A glutamate on a helix of the target, a cyanobacterial protein with a HicB-like antitoxin domain, stood out at the binding site, where a serine-rich loop of the starting nanobody held it through both backbone and side-chain hydrogen bonds.

Target sequence: MKLHYTIVMQWSNEDRCYLVHLPDFPTQQFHTHGDTYEEALNNAQEVLELLLQEYQEEGKPLPQPKPLEHPLKLA

Starting nanobody: EVQLVESGGGVVQPGRSLRLSCAASGFSFRQYYMHWVRQAPGKGLEWIGNILGSSSTYYNPSLKSLVTISRDDSTNTLYLQMNSLRAEDTAIYYCARGEGPFVMTFGTDGLAYWGKGTLVTVSS

Co-folded model of the target and the binder:
Amino acid sequence: MKLHYTIVMQWSNEDRCYLVHLPDFPTQQFHTHGDTYEEALNNAQEVLELLLQEYQEEGKPLPQPKPLEHPLKLA
Amino acid sequence: EVQLVESGGGVVQPGRSLRLSCAASGFSFRQYYMHWVRQAPGKGLEWIGNILGSSSTYYNPSLKSLVTISRDDSTNTLYLQMNSLRAEDTAIYYCARGEGPFVMTFGTDGLAYWGKGTLVTVSS
Repeated sequence: MKLHYTIVMQWSNEDRCYLVHLPDFPTQQFHTHGDTYEEALNNAQEVLELLLQEYQEEGKPLPQPKPLEHPLKLA
Repeated sequence: EVQLVESGGGVVQPGRSLRLSCAASGFSFRQYYMHWVRQAPGKGLEWIGNILGSSSTYYNPSLKSLVTISRDDSTNTLYLQMNSLRAEDTAIYYCARGEGPFVMTFGTDGLAYWGKGTLVTVSS
């Protein structure tokens, strides 16, 4: 089963880039960045892959994603 | 034990290029942002940038056009490519390890593990 992790990108006026964090993981720090949406997403996917590899190699249970449970359906 | 060993420094003429290396051991290299920092004679520390993986790099905006940071996780080696060197680039260049696994920070605050540095002298 594929796990669906959340990726959050926030513009930082101070750093002049998009900062990325992965809220499903226990670290509260930003994990990567990008100058554009596309760059930030590409970097986030690489970092996510590295994180998942590390959990697997250490035998640690993967964090369980917390997807949106609120329905977005119309009528 | 965390060990970081810089190399590649020396005397170089203005306008030339130089590539520095940092050999890392004692920790899981690929999990950590690695940083370059320099200190010119009589000056404070100047953060150059960081890198994780193949493409997650951030550069000090004042140096962005002058440097390229790369890494080879298979050999636990960090690199700094410097081009069009000027006398003001004369400094001791340090590599440093990030605060924790997969933790990105900017600047020198909180960098606890440093190499001894390698001296670059840009001189005619």

That glutamate was the target's Glu46. Its helix continued through a nonpolar patch at Val47, Leu50 and Leu51 to the acidic Glu54 and Glu57, and the site also took in a strand running from His31 to His33. Numbering is sequential along each chain and follows no antibody scheme. All structures and outcomes here were computed, not measured by experiment. Each round was compared with the incumbent, the best design up to that point.

## Round 1: Tyr33 and Phe102

The binder's Tyr33 was changed to Asn and Phe102 to Met. Tyr33, in CDR1, had rested against the target's His31 and hydrogen-bonded to its backbone; Phe102, in CDR3, had covered the target's Leu50, Leu51 and Glu54. Carrying both substitutions, the binder formed a far weaker predicted interaction than the incumbent. No reliable pose emerged, perhaps because both aromatic rings were gone.

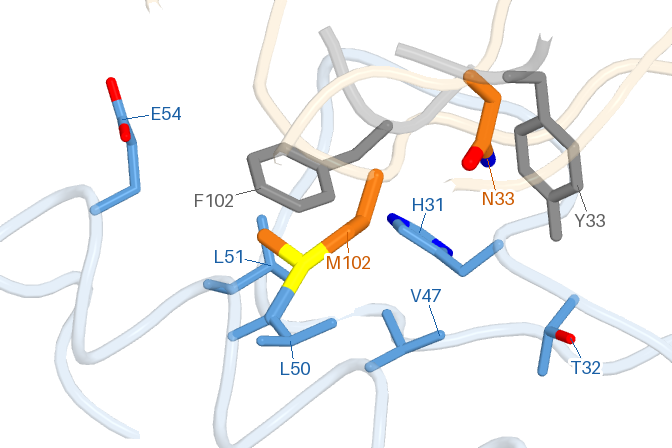
Tyr33 to Asn and Phe102 to Met, with old side chains gray, new ones orange and target residues, including His31, Leu50 and Leu51, blue. The close-ups each come from a single predicted structure, whose polar contacts are dashed; a bond that most other predictions lack is treated as absent in the text.

## Round 2: Gly53 and Ser54

In CDR2, Gly53 went to Arg and Ser54 to Thr. The glycine had grazed the target's Glu46 and Leu50, while the serine hydrogen-bonded to Glu46. With this pair, predicted binding came out far weaker. The complex could not be modelled confidently, though arginine may have needed more room than the glycine position offered.

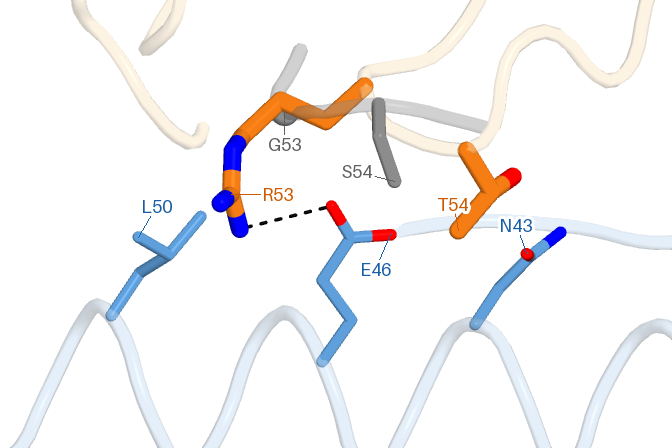
Gly53 to Arg and Ser54 to Thr beside the target's Asn43, Glu46 and Leu50.

## Round 3: Ser54

Ser54 to Arg removed a binder hydroxyl that had bonded to the target's Glu46. By the model's reckoning, the variant was about as good a binder as the incumbent, which stayed. Arginine kept the backbone hydrogen bond, lay against Glu46 and formed a salt bridge with it, apparently an even trade.

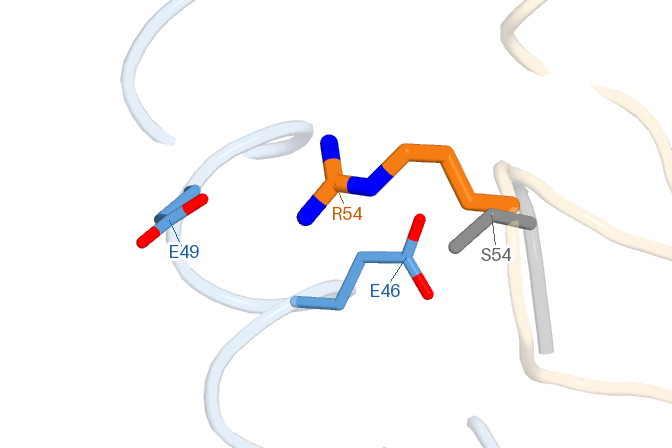
Ser54 to Arg with the target's Glu46 and Glu49.

## Round 4: Ser55 and Met104

Ser55 to Asn in CDR2 accompanied Met104 to His in CDR3. The serine had hydrogen-bonded to the target's Asn43 and Glu46, and the methionine had lain along its Phe30 to His33 stretch. The pair seemed to hurt predicted binding. The pose was uncertain, so contacts could not explain the loss.

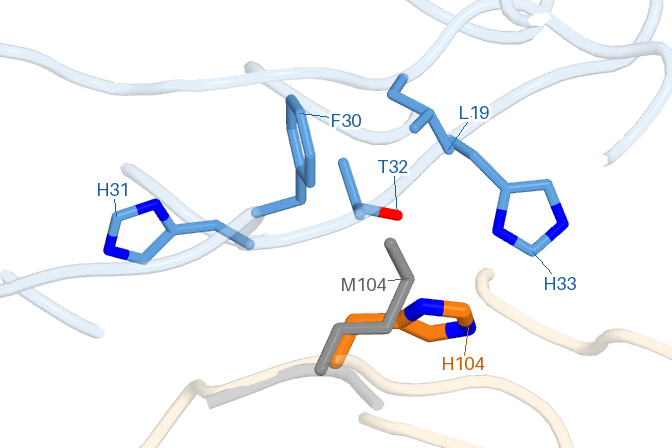
Met104 to His with the target's Leu19 and Phe30 through His33.

## Round 5: Arg30 and Ser56

Arg30 to Lys in CDR1 came with Ser56 to Tyr in CDR2. The arginine had formed a salt bridge with the target's Glu57, and the serine a hydrogen bond with its Thr32. The variant ended up binding worse in the prediction and had no dependable pose. Since lysine preserved the charge, tyrosine's bulk was a plausible but untested cause.

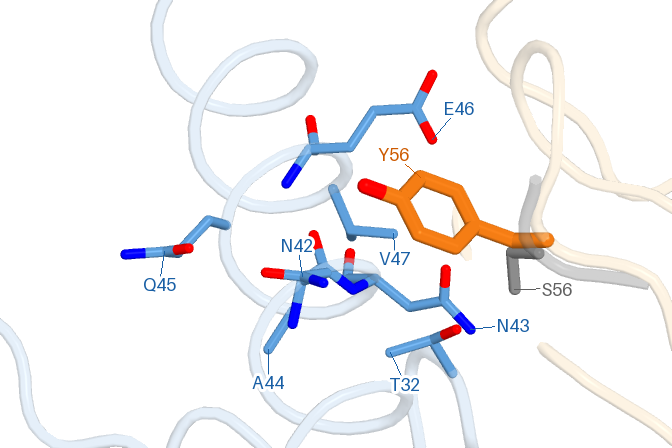
Ser56 to Tyr, laid onto the earlier design's pose, near the target's Thr32, Asn43 and Val47.

## Round 6: Gln31

Gln31 to Thr shortened a CDR1 residue that had touched and hydrogen-bonded to the target's Glu54. The variant showed improved predicted binding and became the incumbent. Threonine still leaned on Glu54, but the hydrogen bond disappeared, as did the one from the backbone of the binder's Phe102 to the target's His31. The contacts did not explain the gain; possibly a less flexible side chain cost less to hold in place.

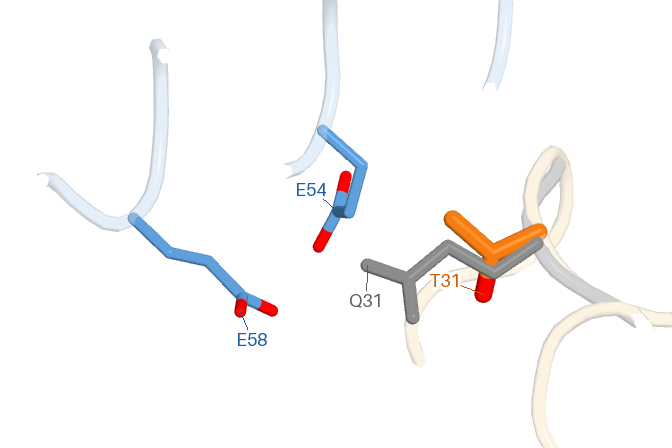
Gln31 to Thr with the target's Glu54 and Glu58.

## Round 7: Arg30

The binder's Arg30 went to Leu. In the new incumbent, this arginine had hydrogen-bonded to the target's Gln53 and formed salt bridges with its Glu54 and Glu57. Carrying leucine, the binder formed a weaker predicted interaction. The new side chain settled against the target's Leu50, which probably did not repay the lost charge pairing at this acidic end of the helix.

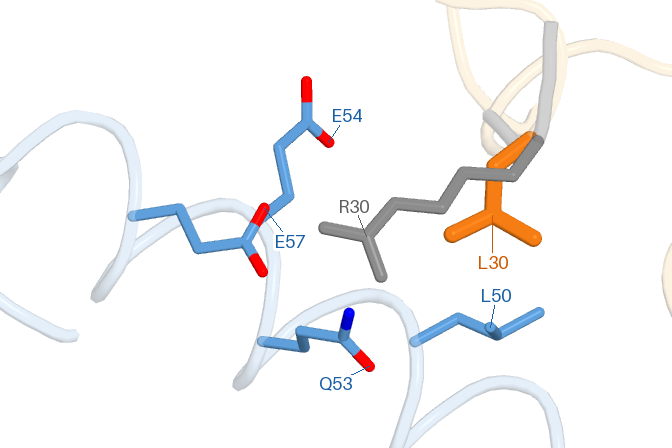
Arg30 to Leu with the target's Leu50, Gln53, Glu54 and Glu57.

## Round 8: Tyr33 and Ser55

The binder's Tyr33 went to Trp and Ser55 to Asp. The tyrosine had bonded to the target's His31 backbone, and the serine to its Asn43 and Glu46. With both substitutions, computed binding came out weaker. Tryptophan met the target's Thr32 without the His31 bond, and aspartate put a negative charge beside Glu46. Either could have outweighed the packing gained elsewhere.

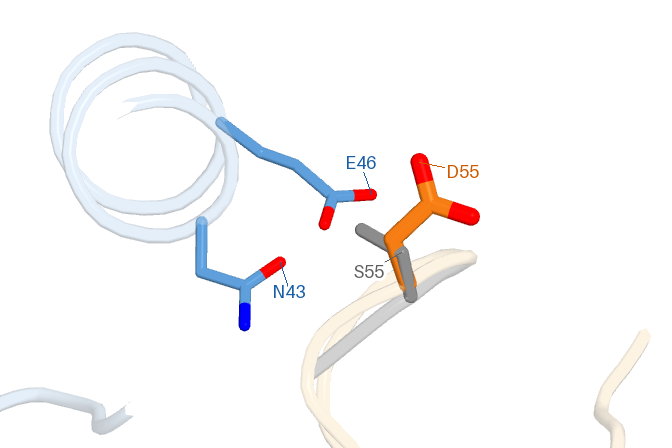
Ser55 to Asp with the target's Asn43 and Glu46.

## Round 9: Ser55 and Thr57

Ser55 to Ala and Thr57 to Ile made CDR2 less polar. The serine's hydroxyl had engaged the target's Asn43 and Glu46, while the threonine's backbone bonded to its His33. By the model's reckoning, this was a stronger binder, and both substitutions were carried forward. The backbone bonds to Glu46 and His33 survived. Burying a hydroxyl means stripping away its water, so these hydroxyls may have cost more than they returned, although neither substitution was tested alone.

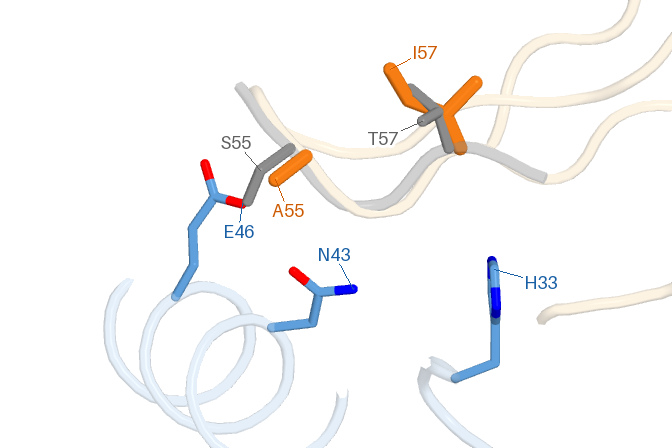
Ser55 to Ala and Thr57 to Ile with the target's His33, Asn43 and Glu46.

## Round 10: Tyr58

Tyr58 to Ile replaced a CDR2 ring that had rested on the target's Cys17 and His33 and hydrogen-bonded to its Asp15 backbone. The substitution seemed to hurt predicted binding badly. Isoleucine retained only the His33 contact, suggesting that tyrosine's reach, flat ring and polar tip suited this edge of the site.

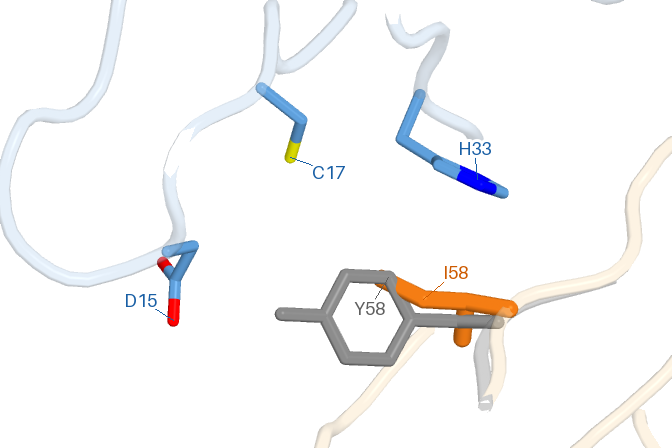
Tyr58 to Ile with the target's Asp15, Cys17 and His33.

## Round 11: Tyr33 and Ala55

The binder's Tyr33 went to Ser and Ala55 to Lys. The former had bonded to the target's His31 backbone, the latter through its own backbone to Glu46. The variant ended up binding far worse in the model, with no trustworthy placement. Serine was probably too short to replace tyrosine, and lysine may have crowded CDR2.

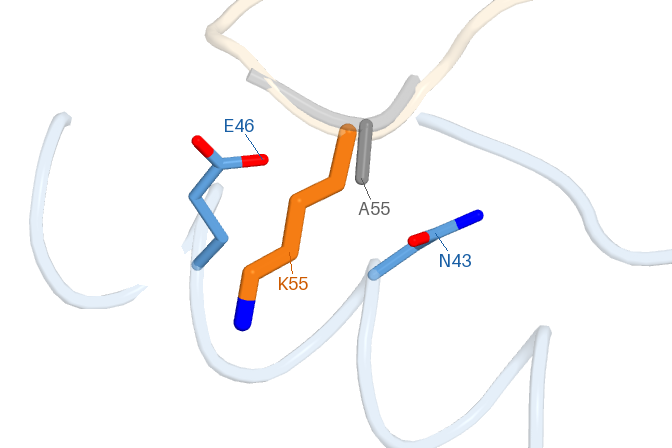
Ala55 to Lys with the target's Asn43 and Glu46.

## Round 12: Gly100 and Met104

In CDR3, Gly100 went to Glu and Met104 to Leu. The glycine had made no lasting contact, whereas the methionine lay along the target's Phe30 to His33. The variant showed improved predicted binding, and both substitutions joined the incumbent.

Leucine covered the same stretch and added a backbone-to-backbone hydrogen bond with Phe30, while glutamate only brushed the target's Thr27. At the target's His31, the binder's Tyr33 regained packing and Phe102 its backbone bond, although CDR2 lost contacts with the target's Leu50 and His33. CDR3 may have sat better against the strand, but the credit could not be divided.

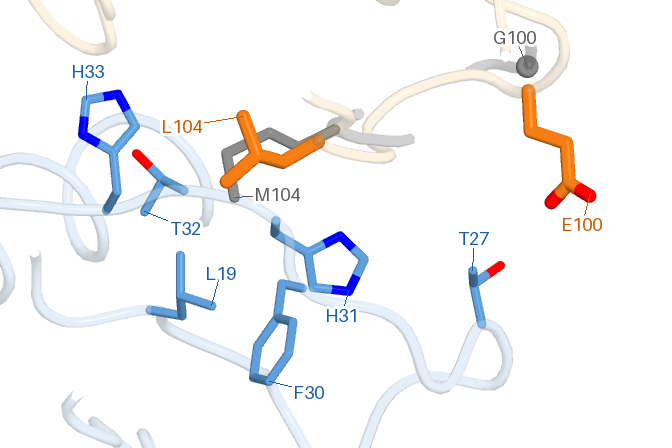
Gly100 to Glu and Met104 to Leu with the target's Thr27 and Phe30 through His33.

## Round 13: Tyr33 and Tyr58

The binder's Tyr33 went to Asn and Tyr58 to Lys. The first ring had engaged the target's His31, the second its Asp15 and His33. Carrying these substitutions, the binder formed a far weaker predicted interaction. Lysine kept the Asp15 and His33 contacts, but asparagine held nothing steadily. That pointed toward position 33, without showing that lysine was harmless.

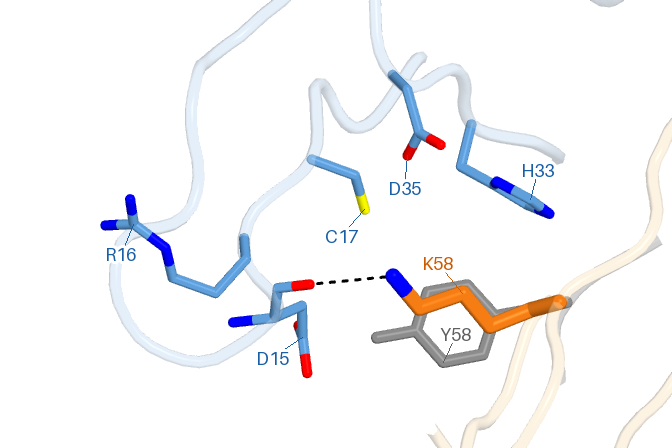
Tyr58 to Lys with the target's Asp15, Cys17, His33 and Asp35.

## Round 14: Ala55 and Ile57

In CDR2, Ala55 went to Arg and Ile57 back to Thr. The alanine's backbone had bonded to the target's Glu46, and the isoleucine had only skimmed its His33. With this pair, predicted binding came out far weaker. Threonine recovered the backbone bond to His33, but arginine lost the one to Glu46 and formed no salt bridge. Its bulk may have displaced the loop despite its complementary charge.

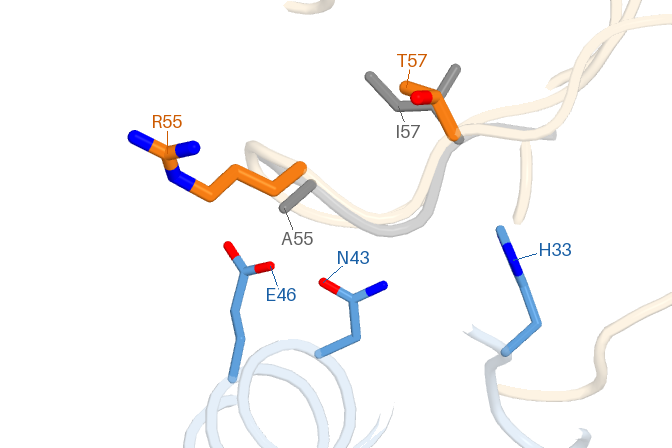
Ala55 to Arg and Ile57 to Thr with the target's His33, Asn43 and Glu46.

## Round 15: Gly53 and Ser54

The binder's Gly53, in light contact with the target's Glu46 and Leu50, went to Tyr, and its Ser54, bonded to Glu46, went to Glu. By the model's reckoning, the variant was a far weaker binder. Tyrosine lay against Glu46 and Leu50 and bonded to the target's Asn43, yet the new glutamate found no stable partner, and the binder's Ala55 switched its backbone bond from Glu46 to Asn43. Crowding and charge repulsion were both plausible causes.

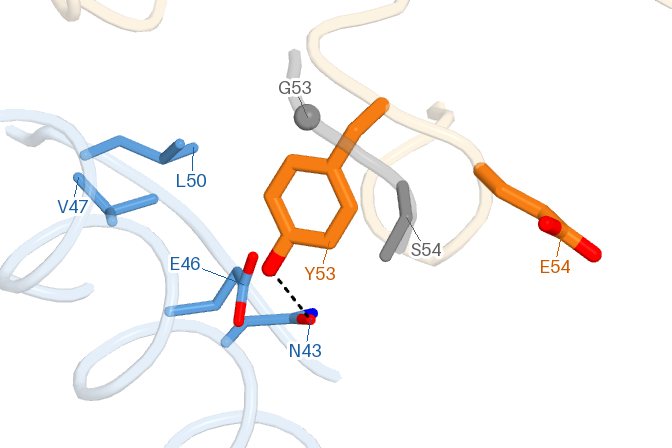
Gly53 to Tyr and Ser54 to Glu with the target's Asn43, Glu46 and Leu50.

## Round 16: Phe102 and Val103

In CDR3, Phe102 went to Val and Val103 to Ile. The phenylalanine had covered the target's Leu50, Leu51 and Glu54, and the valine its Gln29. The variant ended up binding about as well in the prediction, so the incumbent stayed. The binder's Val102 kept the backbone bond to the target's His31 and met its Val47, Leu50 and Leu51, while isoleucine still touched Gln29. CDR1 traded salt bridges for hydrogen bonds. A smaller nonpolar residue apparently sufficed at 102 in this combination.

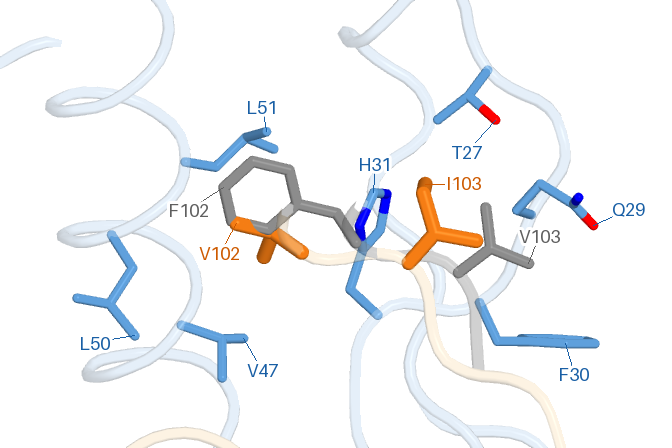
Phe102 to Val and Val103 to Ile with the target's Gln29, Val47, Leu50 and Leu51.

## Round 17: Tyr33 and Glu100

The binder's Tyr33 went to Thr and Glu100 to Asp. The tyrosine had packed and bonded at the target's His31, while the glutamate scarcely reached its Thr27. The variant showed greatly reduced predicted binding. Neither new residue kept a steady contact, and because tyrosine had more to lose, its removal was the likelier cause.

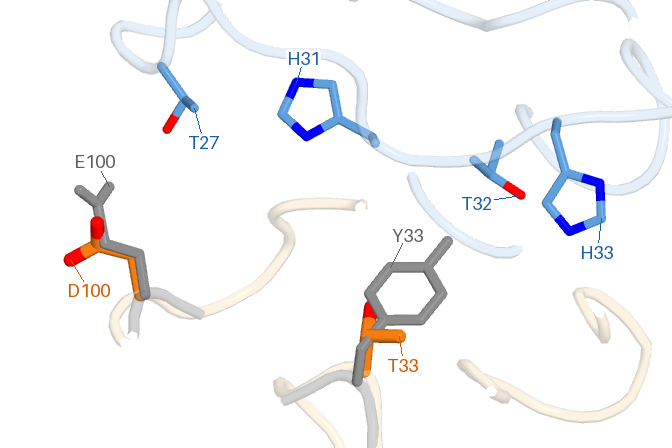
Tyr33 to Thr and Glu100 to Asp with the target's Thr27 and His31.

## Round 18: Leu52

Leu52 to Asn put a polar group where CDR2 had pressed on the target's Val47. It seemed to hurt predicted binding. Asparagine made only glancing contact with the target's Thr32 and Val47, and the binder's Ser54 and Ala55 lost their hydrogen bonds to Glu46. Leucine probably both covered a nonpolar spot and positioned the loop.

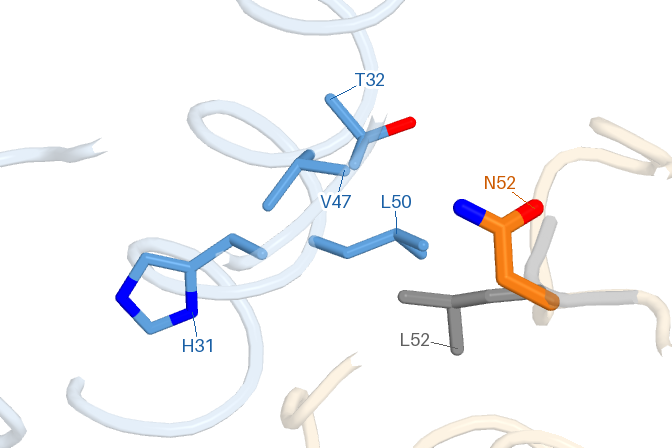
Leu52 to Asn with the target's Thr32, Val47 and Leu50.

## The best design and what the target favored

The best design was the incumbent from round 12, carrying Gln31 to Thr, Ser55 to Ala, Thr57 to Ile, Gly100 to Glu and Met104 to Leu. It was predicted to bind far better than the start, with a confidently modelled interface.

Final sequence: EVQLVESGGGVVQPGRSLRLSCAASGFSFRTYYMHWVRQAPGKGLEWIGNILGSASIYYNPSLKSLVTISRDDSTNTLYLQMNSLRAEDTAIYYCARGEEPFVLTFGTDGLAYWGKGTLVTVSS

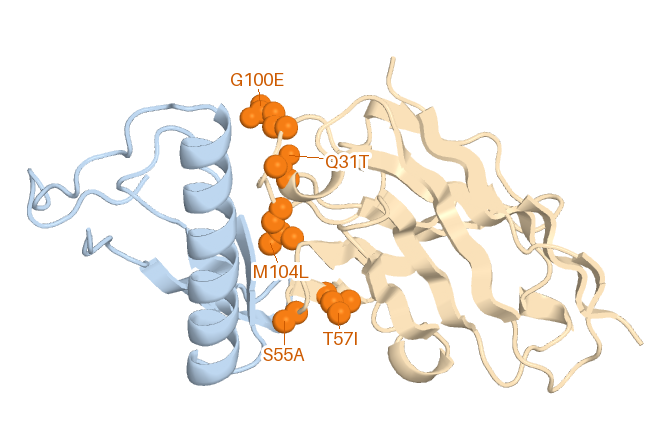
The whole final complex, with the target pale blue, the binder pale orange and side chains that differ from the start as orange spheres.

Along the target's strand, the predictions favored tyrosines at binder positions 33 and 58, each laying a ring against a histidine and bonding to the target's backbone. Every variant lacking either fared worse, though only Tyr58 was replaced alone. Nonpolar Leu104, introduced with Glu100, lined the same strand.

Along the helix, they favored the binder's Arg30 facing the acidic end, threonine at 31, and nonpolar side chains at 52 and 102. Around the target's Glu46, they favored a compact CDR2, with Gly53, Ala55 and Ser56, while position 54 accepted serine or arginine. They argued against a polar residue at 52 and, on the evidence of paired substitutions only, against bulk at 53, 55 or 56 and negative charge at 54 or 55.